Client: My target is the bacterial competence protein ComFB: MMRFDSIHNYYETLVVRELIQTFVEDIRDMDEDYLQDIVCIALNMLPSRYVRHDVDMAFFLTTNERIEMDKAVADAVIKAKKHVDEQYDEDDGANRANTF

My starting binder is this nanobody: QVQLVESGGGLVQAGGSLRLSCAASGRTFSILTMGWFRQAPGKEREIVGAIDVLGHFTYYADSVRGRVTISRDYAQNTVYLQMNSLKPEDTAVYYCAAYNDVFHTEEELLEGEYYWGQGTQVTVSS

Predicted structure:
């Protein structure tokens, strides 16, 4: 049976890199579901770039392609975090006991 | 800081196999690349291979390609190097390495500012 588990969206690595580098000191104390929500939302804002697990594609990206991808990833993570934070604030403000 | 502890080294006959392990501890959350380097007596340290934080991308040096496999256990913060078809020229001290970024070129992998383990000796006899 053929295996397809080696196929990945290249942006997955770049989004995780951006997330970790943005929250360096705080990330170990952050909720895993919160971080995963950010990753999912950011990936849904980015175009698809499916590749095999071969690192050669990453080594053959042009400098301009790398810059454009990094900019898109940074922007997507910022927007995703804002979205998740706003959702948490609405849930917190709608904390069912606070609106008697 | 990051601490890396290698294990699994030893003496093995040519044609044999060996599996090295590297357990990472400390501030491991910022590690985006892990890899293996080796240094034979009188030679410069050279990369063996590397793997990214998600395990999606791997790199192998040409001298070992097809004979080694890098894998990770994310729950244990451990990286493995499976070496097969070992040759006497594979004799070296093998070092685990960790880096807090990704790499886009072989030159970046070779020149990265790594955290290093203490090393484990692998000796391949004829």
């Amino acid at each position: 049976m053929m295996r397809f588990d080696s196929i990945h969206n290249y942006y997955e690595t770049l989004v995780v890199r951006e997330l970790i580098q943005t929250f360096v000191e705080d990330i170990r104390d952050m909720d895993e579901d919160y971080l995963q929500d950010i990753v999912c939302i950011a990936l849904n804002m980015l175009p698809s770039r499916y590749v095999r697990h071969d690192v050669d594609m990453a080594f053959f990206l042009t400098t301009n392609e790398r810059i454009e991808m990094d900019k898109a990833v940074a922007d997507a993570v910022i927007k995703a975090k804002k979205h998740v934070d706003e959702q948490y604030d609405e849930d917190d403000g709608a904390n069912r006991a606070n609106t008697f | 800081q990051v601490q890396l502890v290698e294990s699994g080294g030893g003496l093995v006959q040519a044609g044999g196999s060996l599996r090295l392990s590297c357990a990472a501890s400390g501030r491991t959350f910022s590690i985006l690349t892990m890899g293996w380097f080796r240094q034979a007596p009188g030679k410069e340290r050279e990369i063996v291979g590397a793997i990214d934080v998600l395990g999606h991308f791997t790199y192998y040096a040409d001298s070992v390609r097809g004979r080694v496999t890098i894998s990770r256990d994310y729950a244990q913060n451990t990286v493995y190097l499976q070496m097969n078809s070992l040759k006497p020229e594979d004799t070296a001290v093998y070092y685990c390495a960790a880096y807090n970024d990704v790499f886009h070129t072989e030159e970046e992998l070779l020149e990265g500012e790594y955290y290093w383990g203490q090393g484990t000796q692998v000796t391949v006899s004829s």

Where do they meet?

Consultant: On a mostly helical surface of the target, taking in residues from H8 to R28 and from R52 to D70. All three binder CDR loops take part. Numbering runs sequentially along each chain, with no antibody scheme. The structures and binding changes here are all computed predictions, not laboratory measurements.

Client: The first step changes the binder's D to Y at position 52 in CDR2 and V to T at position 102 in CDR3. D52 grazes target T13, and V102 rests against it. Does this weaken binding?

Consultant: Yes, predicted binding falls sharply, and no reliable pose emerges. A bulky ring or a more polar side chain may fit poorly beside target T13. The starting design stays.

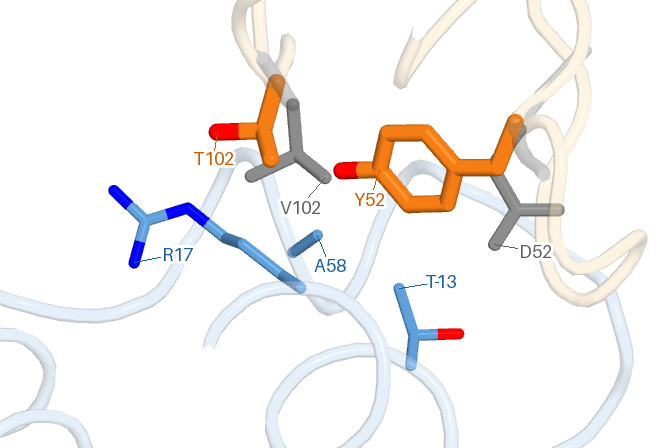
D to Y at 52 and V to T at 102, overlaid on the earlier pose, with old side chains gray, new ones orange and target T13, R17 and A58 blue. These views use one predicted model apiece and draw its polar contacts as dashes; the text goes by what most predictions agree on, which may be fewer bonds.

Client: Take L to W at position 32 in CDR1 and V to I at position 53 in CDR2. L32 lies against target R17, I20 and Q21, and V53 against target V16. What do you predict for engagement?

Consultant: Probably much weaker engagement, so neither is kept. The binder cannot be placed with confidence. Both side chains grow, and this helix face may lack the room.

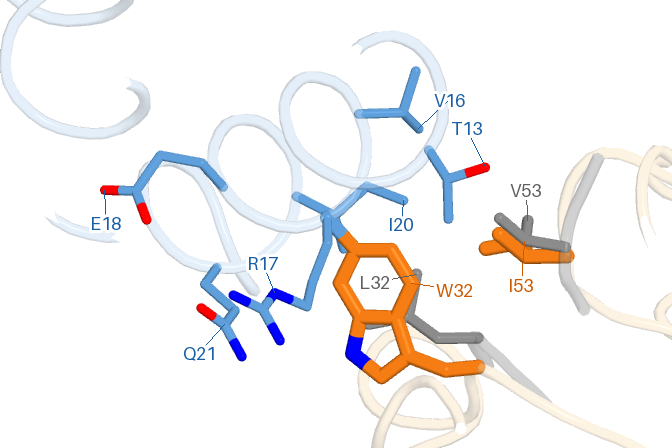
L to W at 32 and V to I at 53, near target V16, R17, I20 and Q21.

Client: Next come L to R at position 54, T to N at position 58 and D to Q at position 101. L54 touches target E12, T13 and V16, and T58 has no regular partner. D101 forms a salt bridge with target R17 and a hydrogen bond with target Q21. Before I order this, does it hurt binding?

Consultant: Yes, binding is expected to suffer badly, with no dependable pose. Losing the salt bridge or the leucine's nonpolar contact could each explain it. We keep the starting design.

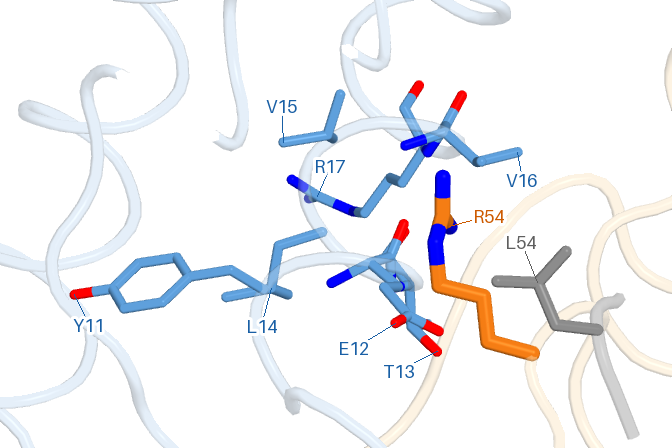
L to R at 54, overlaid on the earlier pose beside target E12, T13 and V16.

Client: Consider L to I at position 32 and Y to I at position 59. L32 meets target R17, I20 and Q21, while Y59 in CDR2 makes no lasting contact. Does this weaken or strengthen the association?

Consultant: It strengthens it in the prediction, giving a new best design so far. I32 keeps target R17 and I20, and I59 still has no consistent partner. Binder D52 settles against target T13, while binder F57 leaves target V55 for H8 and T13. That CDR2 shift may help, though neither mutation can be credited alone.

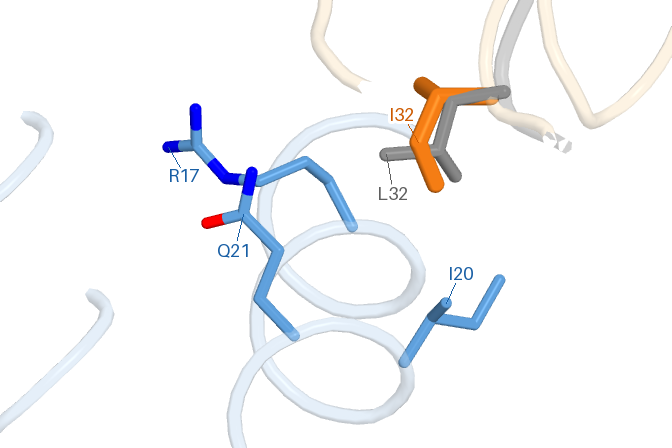
L to I at 32, with target R17, I20 and Q21.

Client: On that design, try I to L at position 32, H to F at position 104 and E to A at position 107. I32 touches target R17 and I20. In CDR3, H104 leans on target R66, and E107 has no stable contact. Is this a weaker or stronger partner?

Consultant: Much weaker, it appears from the prediction, so it is set aside. L32 keeps the same neighbors, F104 trades target R66 for Y10 and A58, and binder D52 and F57 come off target T13. Undoing part of the CDR2 shift may contribute.

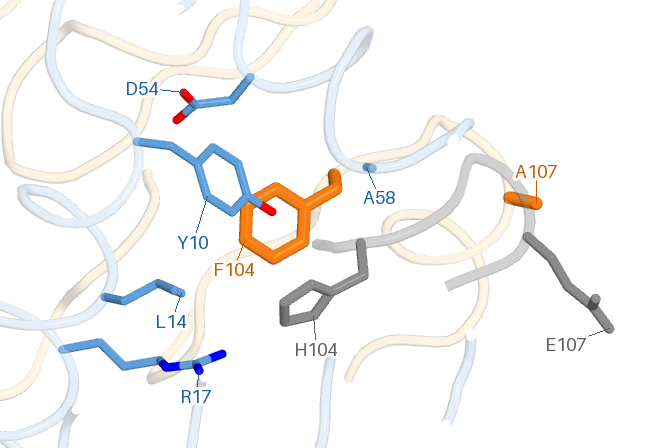
H to F at 104 and E to A at 107 near target Y10 and A58, with the old binder overlaid on the new pose.

Client: Now S to I at position 30, F to I at position 57 and H to W at position 104. S30 brushes target I20 and V24, F57 lies among target H8, Y10, T13 and V51 to H53, and H104 meets target R66. Would dropping this variant mean missing a better binder?

Consultant: Yes, keep it. Predicted binding is far stronger, and all three mutations carry forward. W104 nestles among target Y10, L14, M57, L61, R66 and M69, a largely hydrophobic pocket that plausibly suits a broad indole ring. I57 touches target H53, and binder I57 and T58 gain backbone hydrogen bonds to target D54, although binder H56 loses its hydrogen bonds. I30 only skims target I20. The pocket and backbone pairing look like the main gains, but this step cannot separate them.

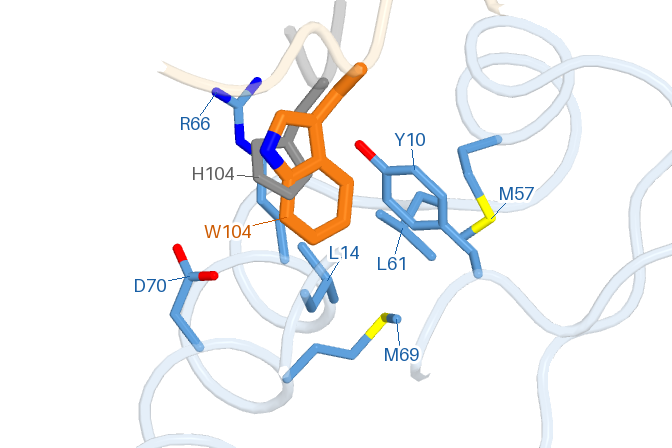
H to W at 104, among target Y10, L14, M57, L61, R66 and M69.

Client: In CDR2, take L to I at position 54, H to F at position 56 and I to M at position 59. L54 contacts target E12 and V16, H56 target H8, and I59 now target V55. Do these weaken binding?

Consultant: Yes, severely in the prediction, so none is kept. No trustworthy pose remains to show why, though this loop may be sensitive to side-chain shape.

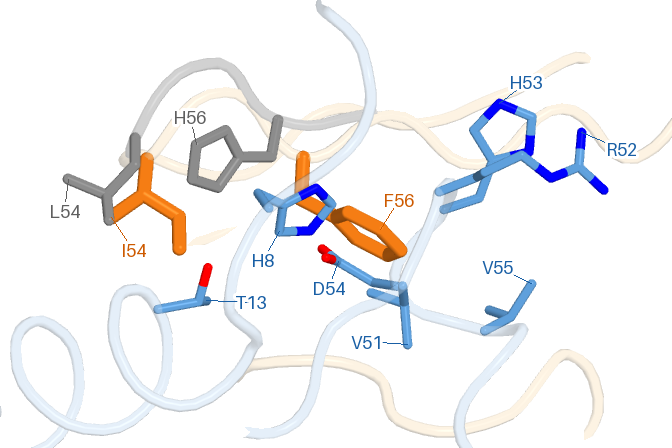
L to I at 54 and H to F at 56, overlaid on the earlier pose near target H8, T13 and H53.

Client: In CDR3, take T to S at position 105 and G to A at position 112. T105 sits against target A58, and G112 has no persistent contact. What happens to engagement?

Consultant: Probably stronger engagement, and that prediction makes this the best design so far. S105 only brushes target V55 and A58, and A112 gains no partner, but binder W104 adds a backbone hydrogen bond to target A58. Removing a methyl group may let the loop sit closer, or alanine may stiffen it.

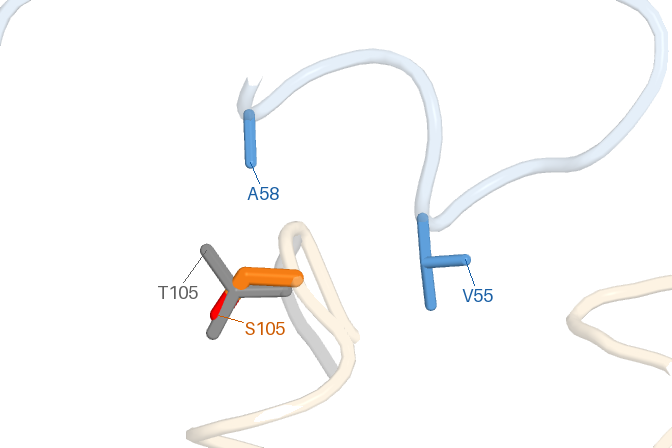
T to S at 105, beside target V55 and A58.

Client: Next are I to L at position 32 and T to K at position 58. I32 touches target R17 and I20. T58 pairs with the backbone of target D54 and V55, and also rests on and hydrogen-bonds to that aspartate. Before these go on the order sheet, do they hurt?

Consultant: Yes, modelled binding suffers greatly, so leave them off. L32 loses target I20, K58 only grazes target H8, D54 and V55, and the backbone pairing disappears, including that of binder I57. Threonine's branched shape and hydroxyl may matter more here than a charge opposite to the aspartate's.

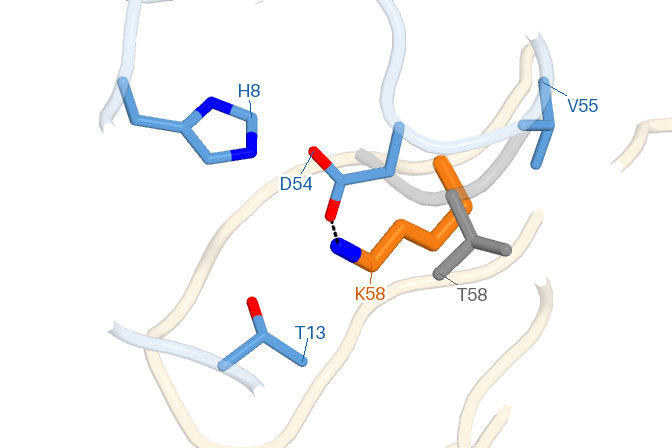
T to K at 58, with target H8, T13, D54 and V55.

Client: What about I to F at position 57 and W to F at position 104? I57 touches target H53 and pairs with target D54, while W104 fills the hydrophobic pocket. Is the association weakened or strengthened?

Consultant: Greatly weakened, as computed, so neither is adopted. F104 reaches only target R66. F57 lies against target D54 and V55 without the backbone bond. Both regions seem to lose their fit.

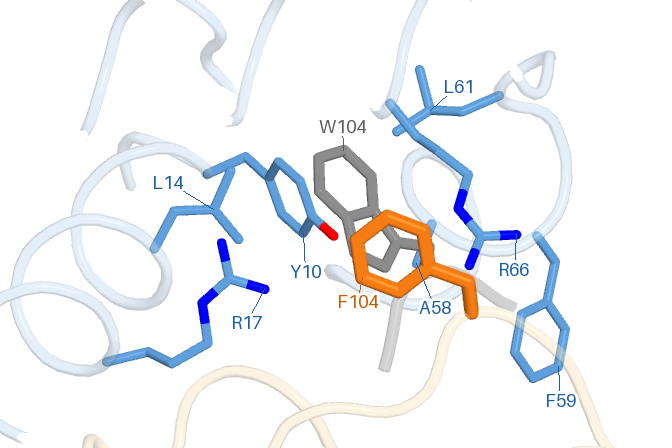
W to F at 104, with target Y10, L14, L61 and R66.

Client: Take W to M at position 104 and E to H at position 108. W104 occupies the pocket, and E108 forms a salt bridge with target R66. A weaker or stronger partner?

Consultant: Far weaker, the prediction suggests, and without a credible pose, so we pass on it. Flexible methionine may replace the flat ring poorly, and histidine removes the negative charge facing target R66.

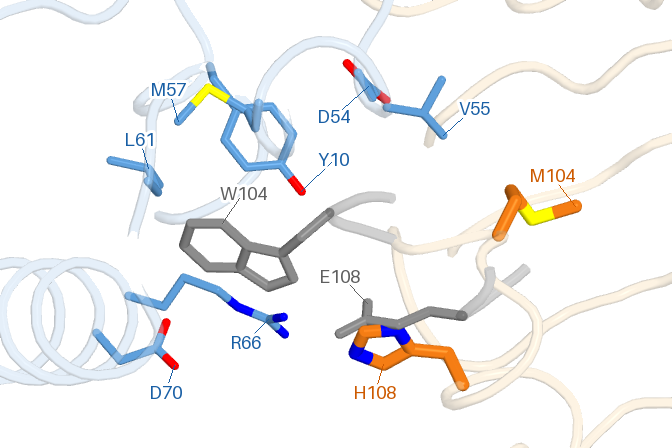
W to M at 104 and E to H at 108, overlaid on the earlier pose near target Y10, M57 and R66.

Client: Then L to Q at position 54 and S to W at position 105. L54 lies on target E12 and V16, and S105 skims target V55 and A58. Would I miss a better binder by skipping this?

Consultant: No, skip it. Predicted binding declines steeply, and the binder finds no convincing placement. Glutamine may be too polar for target V16, or tryptophan may crowd CDR3.

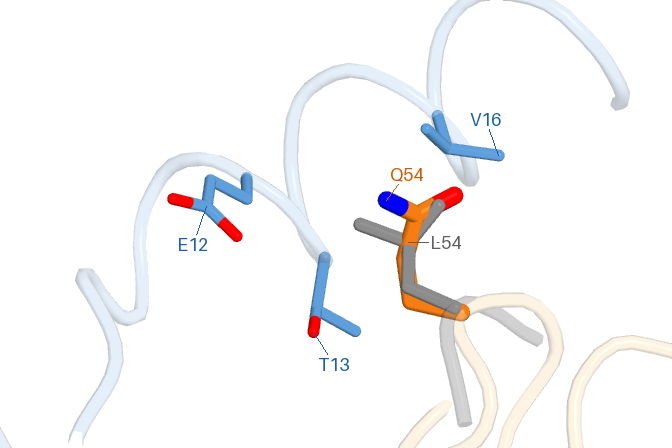
L to Q at 54, with target E12, T13 and V16.

Client: Consider D to N at position 52 and H to S at position 56. D52 touches and hydrogen-bonds to target T13, close to the similarly negative target D54. H56 contacts target H8 and E12. Does this weaken binding?

Consultant: No, predicted binding looks unaffected, and the best design so far stands. N52 keeps target T13 and replaces the charge repulsion with a hydrogen bond to target D54, while S56 retains only target H8. A gain and a loss may cancel, or both may matter little.

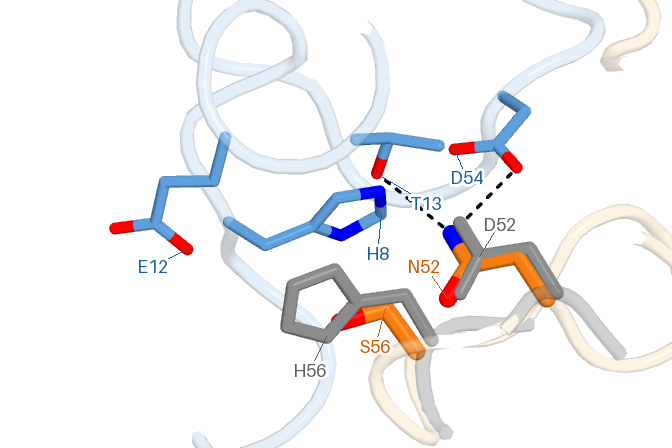
D to N at 52 and H to S at 56, with target H8, E12, T13 and D54.

Client: Now F to L at position 29 and D to Y at position 52. F29 in CDR1 covers target V24, E25, I27 and R28, and D52 bonds to target T13. What is the consequence for engagement?

Consultant: It is expected to be much weaker, so neither stays. L29 reaches only target R28. Y52 presses against target T13 and D54, and CDR2 loses its backbone pairing with the latter. Leucine may cover too little, and tyrosine may wedge the backbones apart.

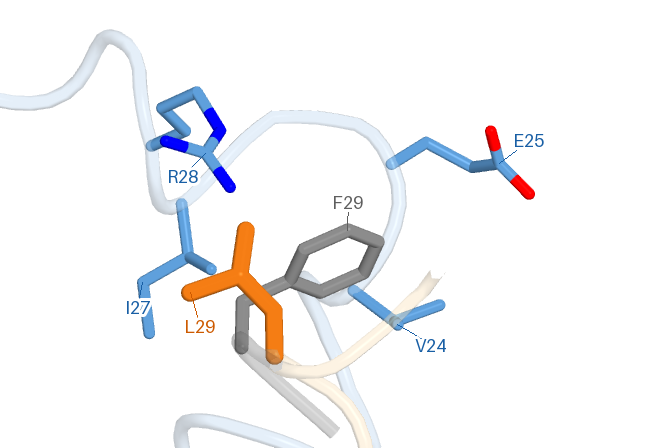
F to L at 29, with target V24, E25, I27 and R28.

Client: Next, I to F at position 59 and S to W at position 105. I59 rests on target V55, and S105 lightly touches target V55 and A58. Before I order them, does binding suffer?

Consultant: Yes, predicted binding drops, though less steeply than in the previous step, so leave them out. F59 still meets target V55. W105 reaches target R66, but binder W104 loses target M57 and its backbone bond to target A58. A bulky neighbor may partly unseat it.

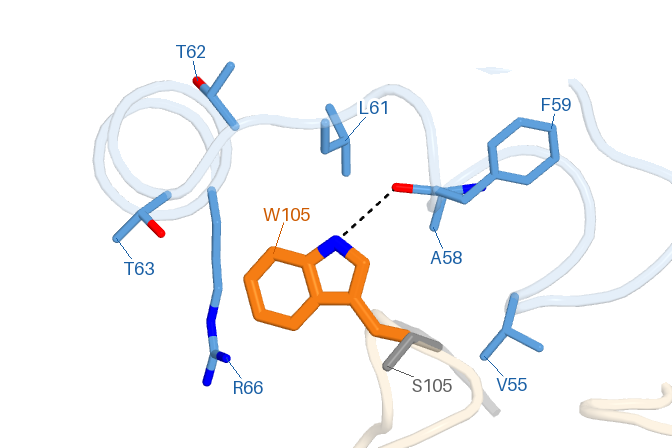
S to W at 105, near target V55, A58 and R66.

Client: Try F to Y at position 29 and S to L at position 105. F29 spans target V24, E25, I27 and R28, and S105 grazes target V55 and A58. Does that weaken or strengthen the association?

Consultant: It weakens the modelled association considerably and is not kept. Y29 holds only target I27 and R28, while L105 contacts target A58. Binder R27 loses its salt bridge to target E25, and binder I57 its bond to target D54. Either the added hydroxyl or the leucine's bulk might shift the binder.

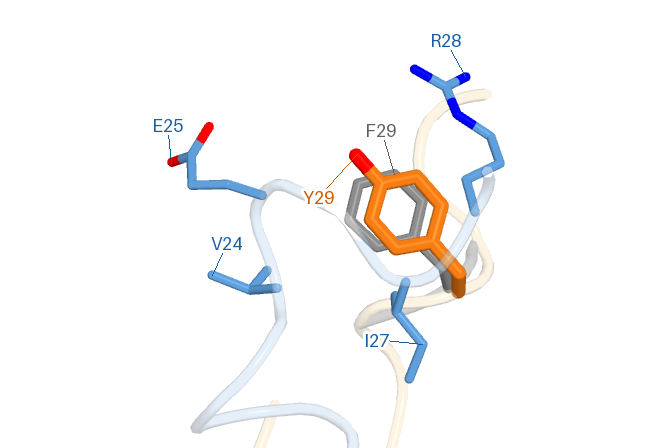
F to Y at 29, with target V24, E25, I27 and R28.

Client: Take F to R at position 29, T to Y at position 58 and F to L at position 103. F29 covers that same patch, T58 pairs with target D54 and V55, and F103 has a backbone hydrogen bond with target Y10. Weaker or stronger?

Consultant: Much weaker, going by the prediction, so none carries forward. R29 forms a salt bridge with target E25 and bonds to the backbone of target V24, but leaves target I27 and R28. Y58 touches target D54 without pairing, and L103 merely skims target Y10 and A58. Binder W104 also loses target M57 and A58. The new polar contacts apparently cannot offset these losses.

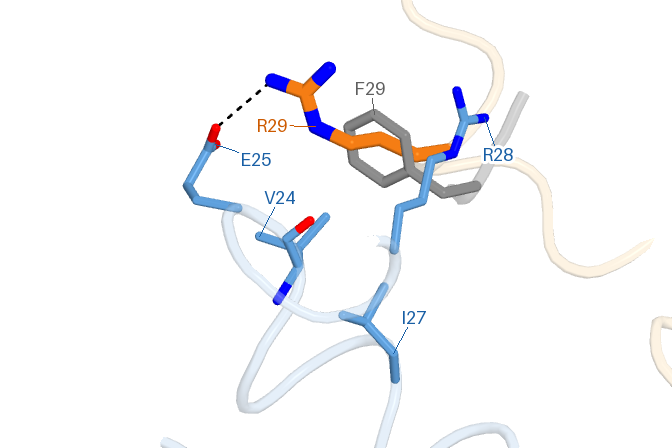
F to R at 29, with target V24, E25, I27 and R28.

Client: What of I to F at position 57 with T to K at position 58? Both old residues pair with target D54, and I57 also touches target H53. Would dropping this cost me a better binder?

Consultant: No, drop it. Computed binding falls a long way. F57 returns to its earlier site around target H8, Y10 and T13, K58 moves onto target H53, and the pairing with target D54 is gone. The ring touches more residues, yet the backbone alignment seems to be worth more.

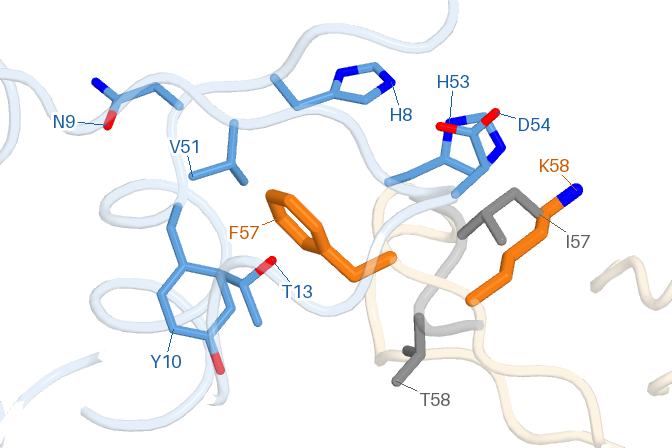
I to F at 57 and T to K at 58, near target H8, Y10, H53 and D54.

Client: And T to K at position 58 with W to F at position 104? T58 pairs with target D54 and V55, and W104 sits in the pocket. Does that weaken binding?

Consultant: Yes, by a wide predicted margin, so neither is kept. K58 scarcely reaches target T13 and V55. F104 retains target Y10, L14 and R66 but misses M57, L61 and M69. Lost pairing and a partly filled pocket probably both contribute.

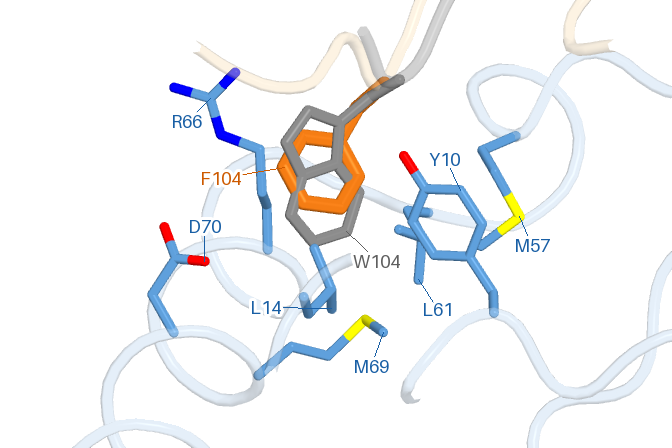
W to F at 104, among target Y10, L14, M57, L61, R66 and M69.

Client: Which design is best overall?

Consultant: The one from the eighth step, which has a confidently modelled interface and is predicted to bind far better than the start. It carries I at positions 30, 32, 57 and 59, W at 104, S at 105 and A at 112: QVQLVESGGGLVQAGGSLRLSCAASGRTFIIITMGWFRQAPGKEREIVGAIDVLGHITIYADSVRGRVTISRDYAQNTVYLQMNSLKPEDTAVYYCAAYNDVFWSEEELLEAEYYWGQGTQVTVSS

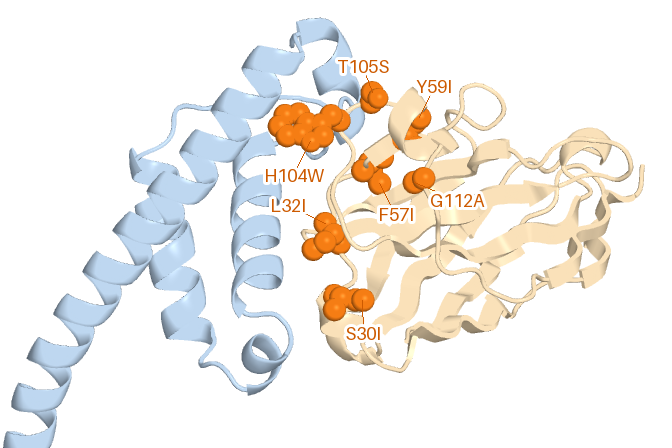
The whole final complex, with the target pale blue, the binder pale orange and side chains that differ from the start as orange spheres.

Client: So what does this target want from a binder?

Consultant: The mutations come in groups, so individual preferences are inferences. The predictions favor W at binder position 104, filling the pocket around target Y10, L14 and M57, with a small neighbor such as S105. In CDR2 they favor branched I57 and T58, paired with the backbone at target D54. Along the target helices they favor nonpolar binder F29, I32, V53 and L54, supported by salt bridges from binder R27, D101 and E108 to target E25, R17 and R66, respectively. Binder N52 and S56 are tolerated together.

They argue against smaller residues at binder position 104, bulk at 52 or 105, polar residues at 54, a return to F at 57, and replacing F29 or T58.